Antibody Fv variants against an excisionase-family protein

The target is an excisionase-family DNA binding domain protein from Terriglobia: MLYQESNELVSNRGIVRRLLNVGETALYLGVKVDTVYKWSRMGVLSKVKLGGALRFDVNVLDRFIEQHSTKTIDY

The starting Fv, numbered sequentially along each chain: VH: QVQLVQSGAEVKKPGASVKVSCKAFGYTFTDSAIHWVRQAPGQGLEWVGWIDPNVGDTNYAQKFQGRVTMTRDTSISTAYMELSRLRSDDTAVYYCARFILSPGYDIFFAYWGQGTMVTVSS VL: DIQMTQSPSSVSASVGDRVTIACRASQSISNELNWYQQRPGKAPQLLIYAADKLESGVPSRFSGSGSGTDFTLTINSLQPEDFATYYCQQYFDASSTFGGGTKLEIK

Predicted starting complex, target first:
Amino acid sequence: MLYQESNELVSNRGIVRRLLNVGETALYLGVKVDTVYKWSRMGVLSKVKLGGALRFDVNVLDRFIEQHSTKTIDY
Amino acid sequence: QVQLVQSGAEVKKPGASVKVSCKAFGYTFTDSAIHWVRQAPGQGLEWVGWIDPNVGDTNYAQKFQGRVTMTRDTSISTAYMELSRLRSDDTAVYYCARFILSPGYDIFFAYWGQGTMVTVSS
Amino acid sequence: DIQMTQSPSSVSASVGDRVTIACRASQSISNELNWYQQRPGKAPQLLIYAADKLESGVPSRFSGSGSGTDFTLTINSLQPEDFATYYCQQYFDASSTFGGGTKLEIK
């Protein structure tokens, strides 16, 4: 199942966080699934627990991409 | 600008506990773990463990299991390391540190706190 | 835990010398090894990541090599500011083990 970005969805007070499983996260970041597992084990990416399942917040992933991109920008 | 600022030096007696704080600036505190690394005087670096500040999960080096507790307060972007049943060989500078990724997804400690000297003496 | 054995524990050298520092892992860590420089009273600073890639701003006299279990840091033409302690660190697993360090002293 593919997540789509959702503006304005909410939980408890109407805000719903968009969460990706490991496979979706790997696709989103353009890395292997094993890399996502390693990054979680190393504390590189903060995780979200959902019933014992490993999930990742898209907002965290977007900041992660931006931080990585700004370090590599040549022009 | 990312910065990690630690609490001040501590002098403790054997058997006591110490709690060191590490306040994060310049990034979203819950995005990644805070690691703790210590260095005894004249000795090498020794990894103690890390905490995921979002979910509160911890991972401790086996040497410190049962004596170290890492916590955090997300409302003030601060991580804590508490070491109990102190002994003289726990005398060290304790650093908090944060990983960053290279463009090739390599992992290294880019941001370090200034260090907190903990002296354990009778 | 992956054990990181660093040698020598200290080395005495003169400005202009070439120095090589070794780091050995107890199991293969691929190329997942960093080198840090630490000056007295300061936190460590990254020199080399991924075994052989220089961090931004690090002088080209520093180089790293190796993969698997055997790694080296080489400093060509030592400068006065290079007298410090050097640490390898594996990031292959969560324990992030460091080598014991190599103190580089002026002869």
């Amino acid at each position: 199942m593919l997540y789509q970005e959702s503006n304005e969805l909410v939980s408890n007070r109407g805000i719903v966080r968009r969460l990706l499983n490991v496979g979706e996260t790997a696709l989103y970041l353009g890395v292997k699934v094993d890399t996502v597992y390693k990054w979680s084990r190393m504390g590189v990416l903060s995780k979200v627990k959902l019933g014992g399942a490993l999930r990742f917040d898209v907002n965290v992933l977007d900041r992660f991409i931006e931080q990585h991109s700004t370090k590599t920008i040549d022009y | 600008q990312v910065q990690l600022v630690q609490s001040g030096a501590e002098v403790k007696k054997p058997g006591a506990s110490v709690k060191v704080s590490c306040k994060a600036f310049g990034y979203t505190f819950t995005d990644s773990a805070i690691h703790w690394v210590r260095q005894a005087p004249g000795q090498g670096l020794e990894w103690v463990g890390w905490i995921d500040p979002n979910v509160g999960d911890t991972n401790y080096a086996q040497k410190f299991q049962g004596r170290v507790t890492m916590t955090r307060d997300t409302s003030i972007s601060t991580a804590y390391m508490e070491l109990s049943r102190l002994r003289s060989d726990d005398t060290a500078v304790y650093y908090c540190a944060r990983f960053i990724l290279s463009p090739g997804y390599d992992i290294f400690f880019a941001y370090w706190g200034q260090g907190t000297m903990v002296t354990v003496s009778s | 835990d992956i054990q990181m054995t660093q040698s020598p524990s200290s080395v005495s050298a003169s400005v202009g010398d070439r120095v090589t520092i070794a780091c050995r892992a107890s199991q293969s860590i691929s190329n997942e090894l960093n080198w840090y420089q630490q000056r007295p009273g300061k936190a460590p600073q990254l020199l080399i990541y991924a075994a052989d890639k220089l961090e931004s701003g690090v002088p080209s006299r520093f180089s790293g090599s190796g993969s698997g279990t055997d790694f080296t840091l080489t400093i060509n033409s030592l400068q006065p500011e290079d007298f410090a302690t050097y640490y390898c660190q594996q990031y292959f697993d969560a324990s992030s083990t460091f080598g014991g360090g190599t103190k580089l002293e002026i002869k």

All structures and binding outcomes here are computational predictions, and none comes from an assay.

Entry for the variant with light-chain F to Y at position 92. Predicted verdict: equivalent binder. Light-chain F92 only grazes target K38, while Y92 forms a hydrogen bond to it. That bond uses the light-chain backbone, so the added hydroxyl appears to contribute little. The starting Fv remains the working design.

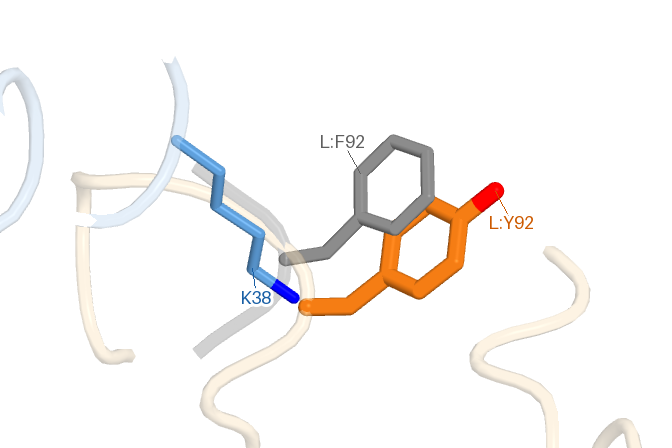
Light-chain F to Y at position 92 beside target K38, with the old side chain in gray, the new one in orange and target residues in blue. Dashes in these pictures mark polar contacts in a single prediction; the description keeps to bonds found in a majority of the models.

Predicted affinity following light-chain E to D at position 32 turns out about the same. Both acidic side chains form a salt bridge with target K38. The long, flexible lysine can presumably reach a carboxylate that sits one methylene closer to the backbone. The working design keeps E32.

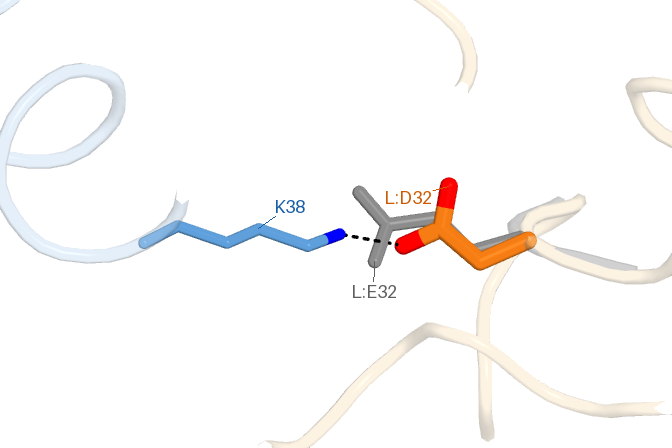
Light-chain E to D at position 32, with target K38.

The change considered here is heavy-chain I to Q at position 107: predicted binding worsens sharply. In CDR-H3, I107 rests against target M42 and V44, whereas the glutamine variant cannot be placed reliably on the target. A polar amide is probably a poor match for these nonpolar side chains, though there are no dependable new contacts to confirm it. The change is dropped.

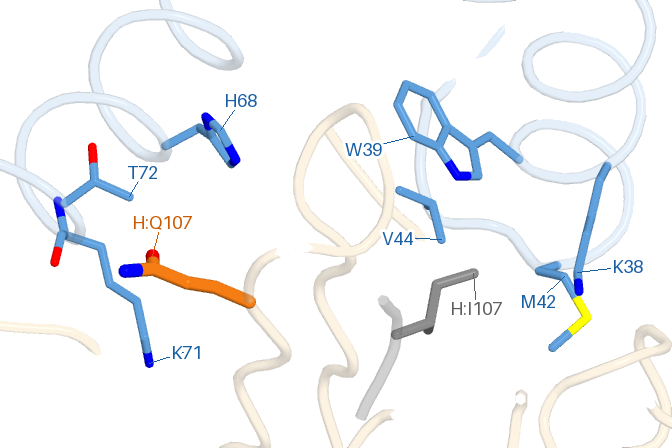
Heavy-chain I to Q at position 107, overlaid on the earlier design's pose, with target residues including W39, M42 and V44.

By the model's reckoning, the variant with light-chain A to H at position 94 binds about as well as the working design. Alanine and histidine both sit at the fringe of target R41 and M42. The larger ring gains no firm contact, and heavy-chain W50 loses its hydrogen bond to the target R41 backbone at no evident cost. Light-chain A94 stays.

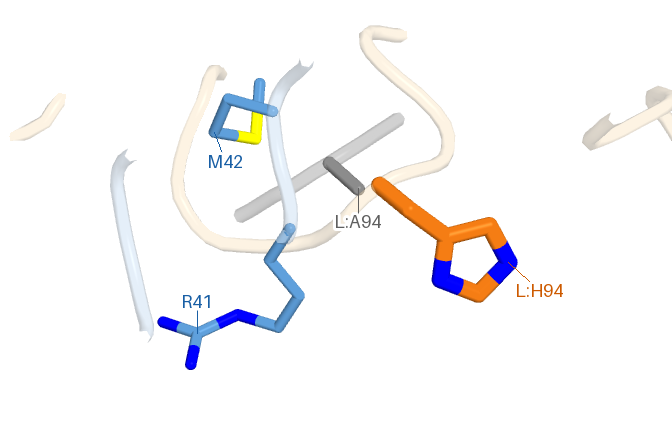
Light-chain A to H at position 94, with target R41 and M42.

Entry for the variant with heavy-chain S to T at position 32. Predicted verdict: improved binder. In CDR-H1, S32 makes only marginal contact with target G43, V44 and S46. Threonine hydrogen bonds to the backbone of target G43 and V44, and its own backbone bonds to target S46. Both side chains carry a hydroxyl, so the likely advantage is that threonine's branching holds it in a useful orientation. T32 enters the working design.

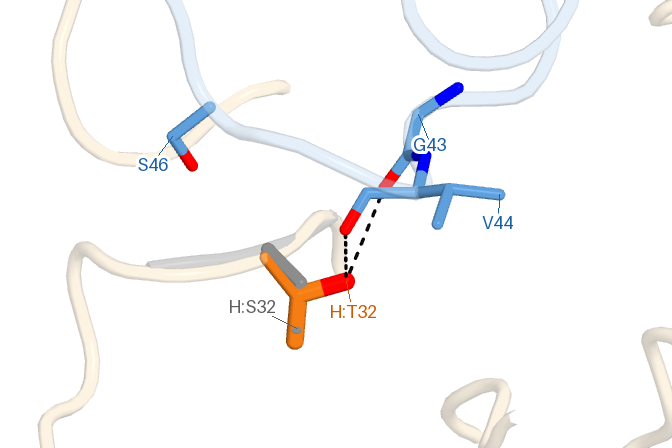
Heavy-chain S to T at position 32, with target G43, V44 and S46.

Computed affinity following heavy-chain L to K at position 101 turns out far lower. The CDR-H3 leucine nestles among target W39, V44 and F64, and with lysine the model finds no dependable binding arrangement. Burying a charge in this hydrophobic patch would mean stripping away its water with little in return, which plausibly explains the loss. The working design keeps L101.

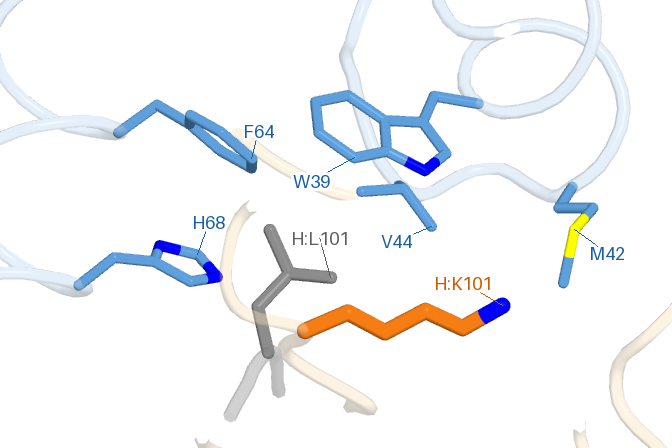
Heavy-chain L to K at position 101, with target W39, M42, V44, F64 and H68.

The change considered here is light-chain S to I at position 96: predicted binding improves. The CDR-L3 serine just brushes target M42, and the isoleucine has no consistent contact with the target, so the contacts do not explain the gain. Better packing within the antibody is one untested possibility. I96 is carried forward alongside heavy-chain T32.

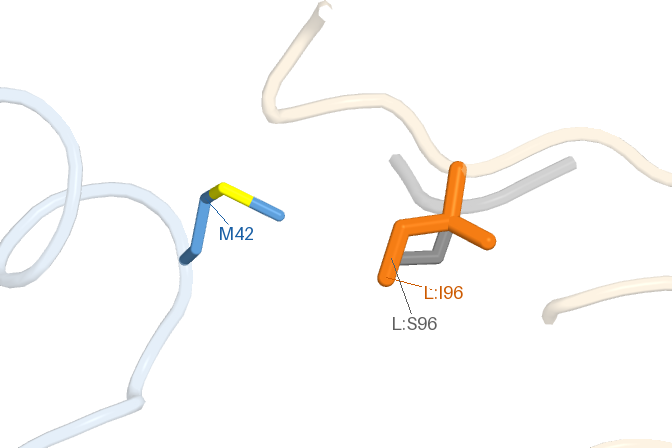
Light-chain S to I at position 96, with target M42.

By the model's reckoning, the variant with heavy-chain V to D at position 55 is on a par with the working design. This CDR-H2 position trades nonpolar contact with target K47 and V48 for a salt bridge to K47. Elsewhere, heavy-chain D52 gains a salt bridge to the same lysine, and heavy-chain T28 and the L101 backbone gain hydrogen bonds to target R63 and H68, respectively. Heavy-chain N59 loses its bond to the target R41 backbone. Gains and losses seem to cancel, and heavy-chain V55 stays.

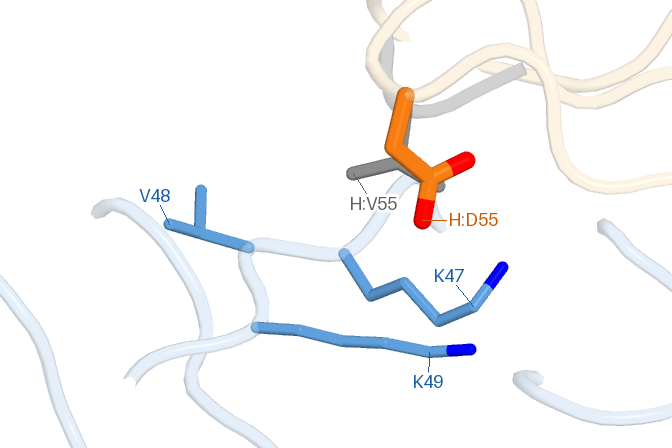
Heavy-chain V to D at position 55, with target K47, V48 and K49.

Entry for the variant with heavy-chain I to Y at position 107. Predicted verdict: severely impaired binder. Isoleucine fits against target M42 and V44, but tyrosine leaves the placement of the antibody uncertain. Its bulky ring, its hydroxyl or both may be unsuited to a site that accepts a compact aliphatic group. The working design keeps I107.

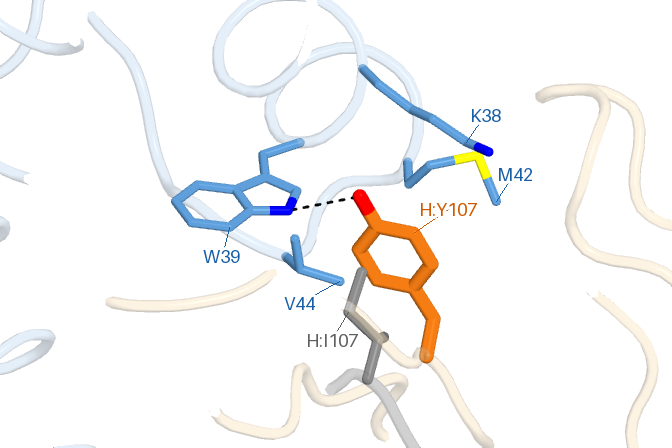
Heavy-chain I to Y at position 107, with target K38, W39, M42 and V44.

Modelled affinity following heavy-chain D to N at position 31 turns out lower. In CDR-H1, D31 forms a salt bridge with target R63, lies against target V60 and bonds through its backbone to target S46. With asparagine the antibody shifts, and the residue hydrogen bonds to target Q67 instead. Heavy-chain T30 also loses its bond to target S46, and heavy-chain T32 its bonds to target G43 and V44. Since the two side chains are similar in shape, the charge probably helps hold the loop in register. The change is dropped.

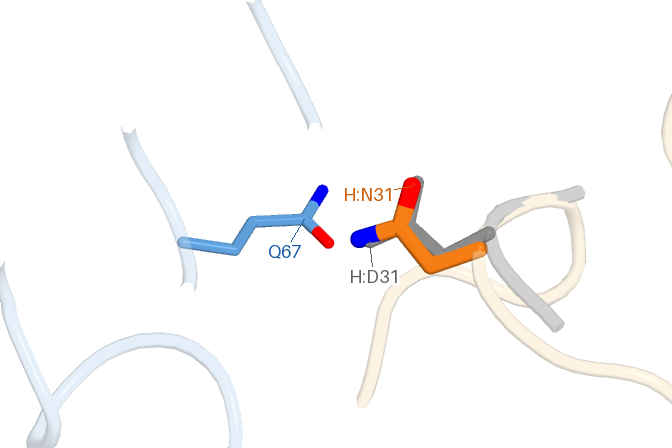
Heavy-chain D to N at position 31, with the old binder overlaid on the new pose and target Q67 drawn.

The change considered here is heavy-chain I to F at position 107: predicted binding worsens greatly. Phenylalanine keeps the isoleucine's contacts with target M42 and V44 and also reaches W39, but the antibody moves on the target. Heavy-chain D31 loses a backbone bond to target S46 and its contact with target V60, while heavy-chain T32 loses its bond to target G43. Together with the glutamine and tyrosine variants, this suggests that the site needs a compact shape as well as nonpolar chemistry. Heavy-chain I107 stays.

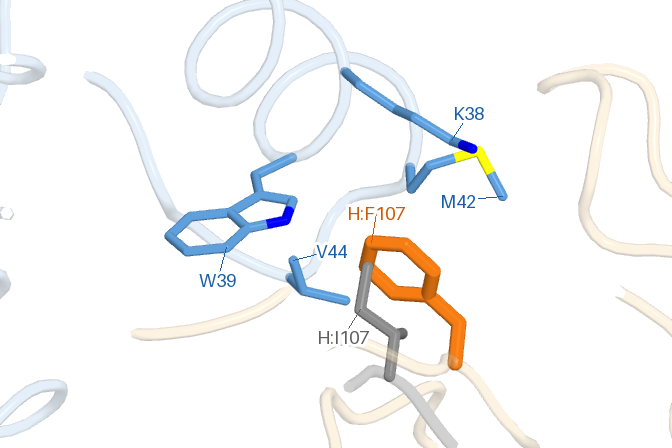
Heavy-chain I to F at position 107, with target K38, W39, M42 and V44.

By the model's reckoning, the variant with heavy-chain A to D at position 33 is a much weaker binder than the working design. The alanine sits against target G43, and their backbones share a hydrogen bond. Aspartate keeps the contact but loses the bond. Heavy-chain T32 also loses its bonds to target G43 and V44, and heavy-chain D31 one to target S46. A new contact between light-chain A94 and target M42 does not compensate. There is probably too little room for a carboxylate so near the target backbone, and the change is dropped.

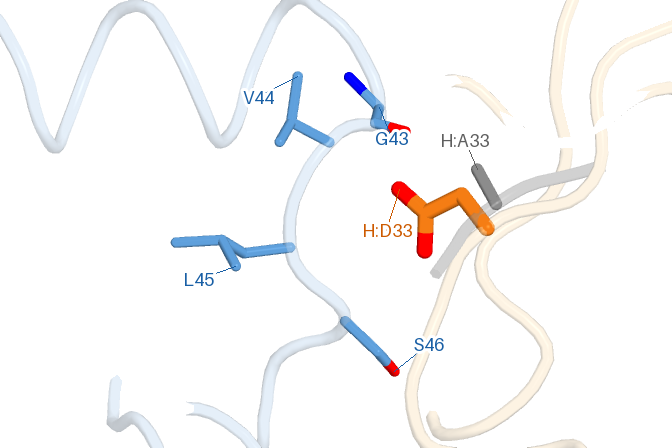
Heavy-chain A to D at position 33, with target G43, V44, L45 and S46.

Entry for the variant with heavy-chain Y to L at position 105. Predicted verdict: equivalent binder. The CDR-H3 tyrosine leans on target V31 and W39 and hydrogen bonds to the target L29 backbone. Leucine retains only the W39 contact, which suggests that the tyrosine's longer reach adds little. The working design keeps Y105.

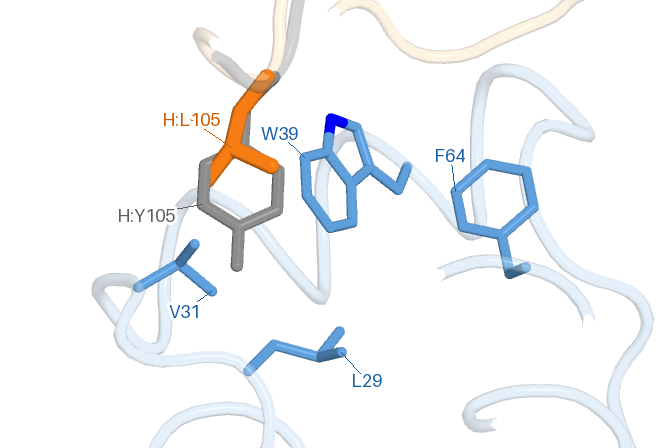
Heavy-chain Y to L at position 105, with target L29, V31, W39 and F64.

Predicted affinity following heavy-chain I to D at position 100 turns out higher. The CDR-H3 isoleucine only skims target Q67, whereas aspartate forms a hydrogen bond with target H68. This polar stretch of target helix seems to offer more to a hydrogen bond acceptor than to a hydrocarbon side chain. D100 joins heavy-chain T32 and light-chain I96 in the working design.

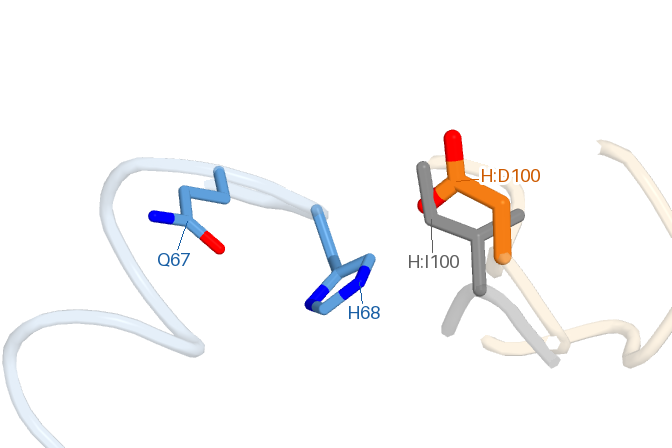
Heavy-chain I to D at position 100, with target Q67 and H68.

The change considered here is heavy-chain F to I at position 99: predicted binding holds. The CDR-H3 phenylalanine presses on target M42, while isoleucine makes only light contact with target M42 and V44. Light-chain I96 now meets the methionine, perhaps making up for the missing ring, and heavy-chain N59 loses its bond to the target R41 backbone. The working design keeps F99.

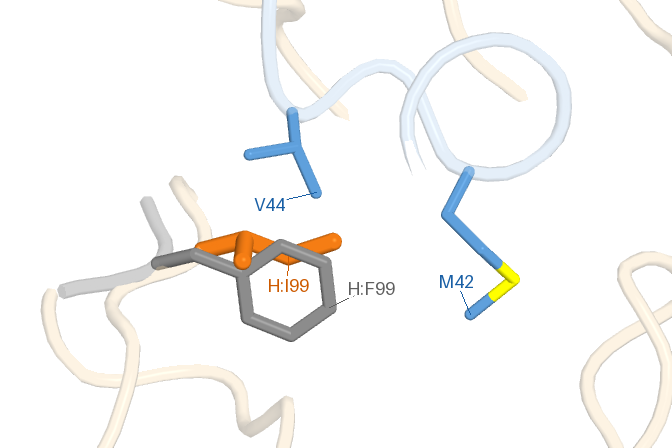
Heavy-chain F to I at position 99, with target M42 and V44.

By the model's reckoning, the variant with heavy-chain D to Y at position 57 roughly matches the working design. The CDR-H2 aspartate lies against target K47 and forms salt bridges with K47 and K49. Tyrosine instead stretches along target K47, V48 and K49 and hydrogen bonds to the K49 backbone. Heavy-chain N54 and V55 lose contacts with target K47, and heavy-chain N59 its bond to target R41, while the heavy-chain L101 backbone gains a bond to target K71. Broader surface contact apparently offsets the lost charge pairs. Heavy-chain D57 stays.

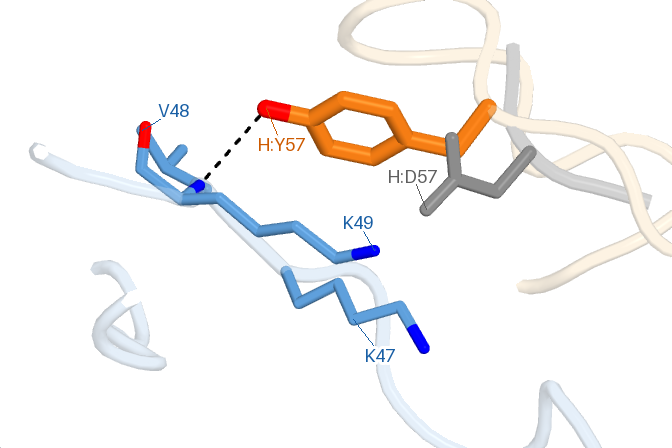
Heavy-chain D to Y at position 57, with target K47, V48 and K49.

Entry for the variant with heavy-chain Y to T at position 105. Predicted verdict: equivalent binder. In the current working design, the tyrosine touches target V31, W39 and F64. Threonine contacts target T35 and W39 and bonds to W39 through its backbone. Heavy-chain L101 loses contact with target V44, and hydrogen bonds are lost from heavy-chain N59 to target R41 and from light-chain F92 to target K38. Tyrosine, leucine and threonine all reach target W39, which may be why this position is tolerant. Heavy-chain Y105 stays.

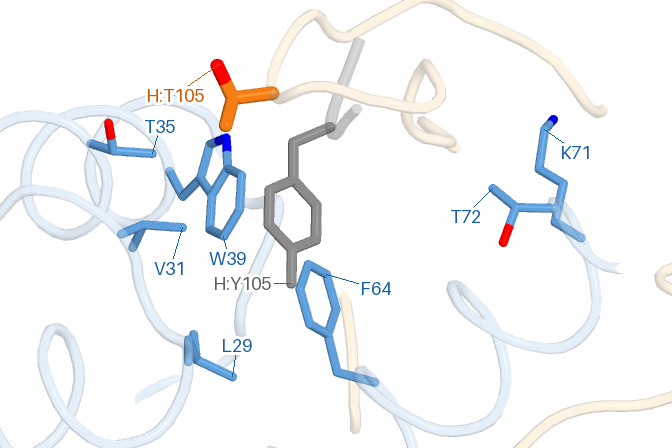
Heavy-chain Y to T at position 105, with target residues including V31, T35, W39 and F64.

Computed affinity following heavy-chain R to S at position 98 turns out lower. Neither residue keeps a lasting contact with the target, so the interface offers no direct explanation. An arginine at the base of CDR-H3 often supports the loop's shape, and it may do so here. The working design keeps R98.

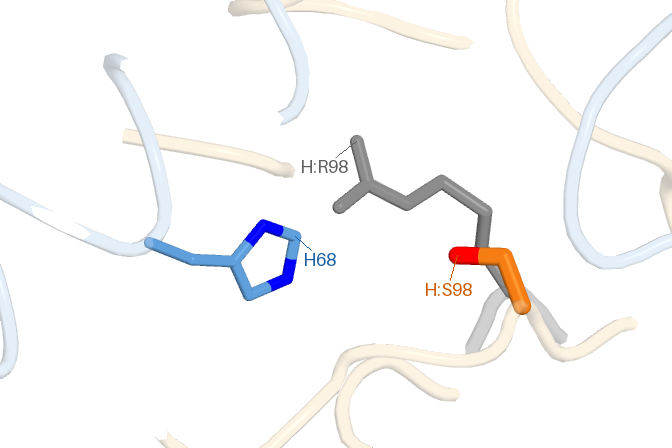
Heavy-chain R to S at position 98, with target H68.

The best design overall carries heavy-chain S to T at position 32, heavy-chain I to D at position 100 and light-chain S to I at position 96. It is predicted to bind far better than the starting Fv, with moderate confidence in the modelled interface.

Its sequence: VH: QVQLVQSGAEVKKPGASVKVSCKAFGYTFTDTAIHWVRQAPGQGLEWVGWIDPNVGDTNYAQKFQGRVTMTRDTSISTAYMELSRLRSDDTAVYYCARFDLSPGYDIFFAYWGQGTMVTVSS VL: DIQMTQSPSSVSASVGDRVTIACRASQSISNELNWYQQRPGKAPQLLIYAADKLESGVPSRFSGSGSGTDFTLTINSLQPEDFATYYCQQYFDASITFGGGTKLEIK

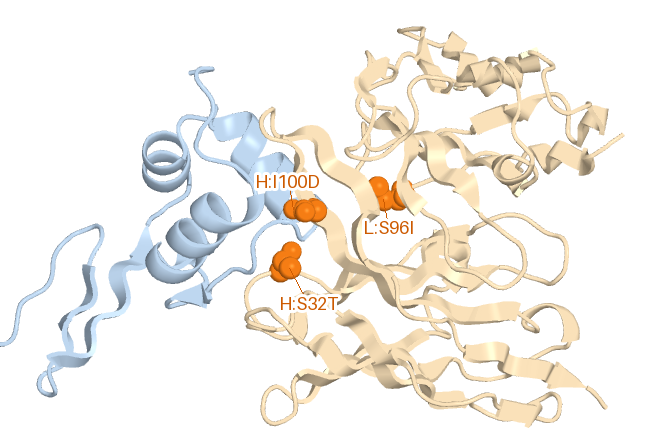
The whole final complex, with the target in pale blue, the binder in pale orange and the side chains that differ from the start as orange spheres.

The predictions favor a binder whose CDR-H1 fits closely against the target loop from G43 to S46. On the heavy chain, that means an acidic residue at 31 to pair with target R63, threonine at 32 to hydrogen bond to the target backbone, and a small alanine at 33. They also favor aliphatic CDR-H3 residues on the hydrophobic patch formed by target W39, M42, V44 and F64, namely leucine at heavy-chain 101 and isoleucine at 107. Next to these, aspartate at heavy-chain 100 suits target H68. Heavy-chain R98 and light-chain I96 are preferred to serine, for reasons the contacts do not show.

There is more freedom elsewhere. Either acidic residue at light-chain 32 pairs with target K38, and the changes tried at heavy-chain 55, 57, 99 and 105 and light-chain 92 and 94 leave predicted binding about level, even where they add contacts. The changes to avoid, by these predictions, are on the heavy chain: removing the charge at 31, placing aspartate at 33 or lysine at 101, trading the arginine at 98 for serine, and putting a polar or aromatic side chain at 107.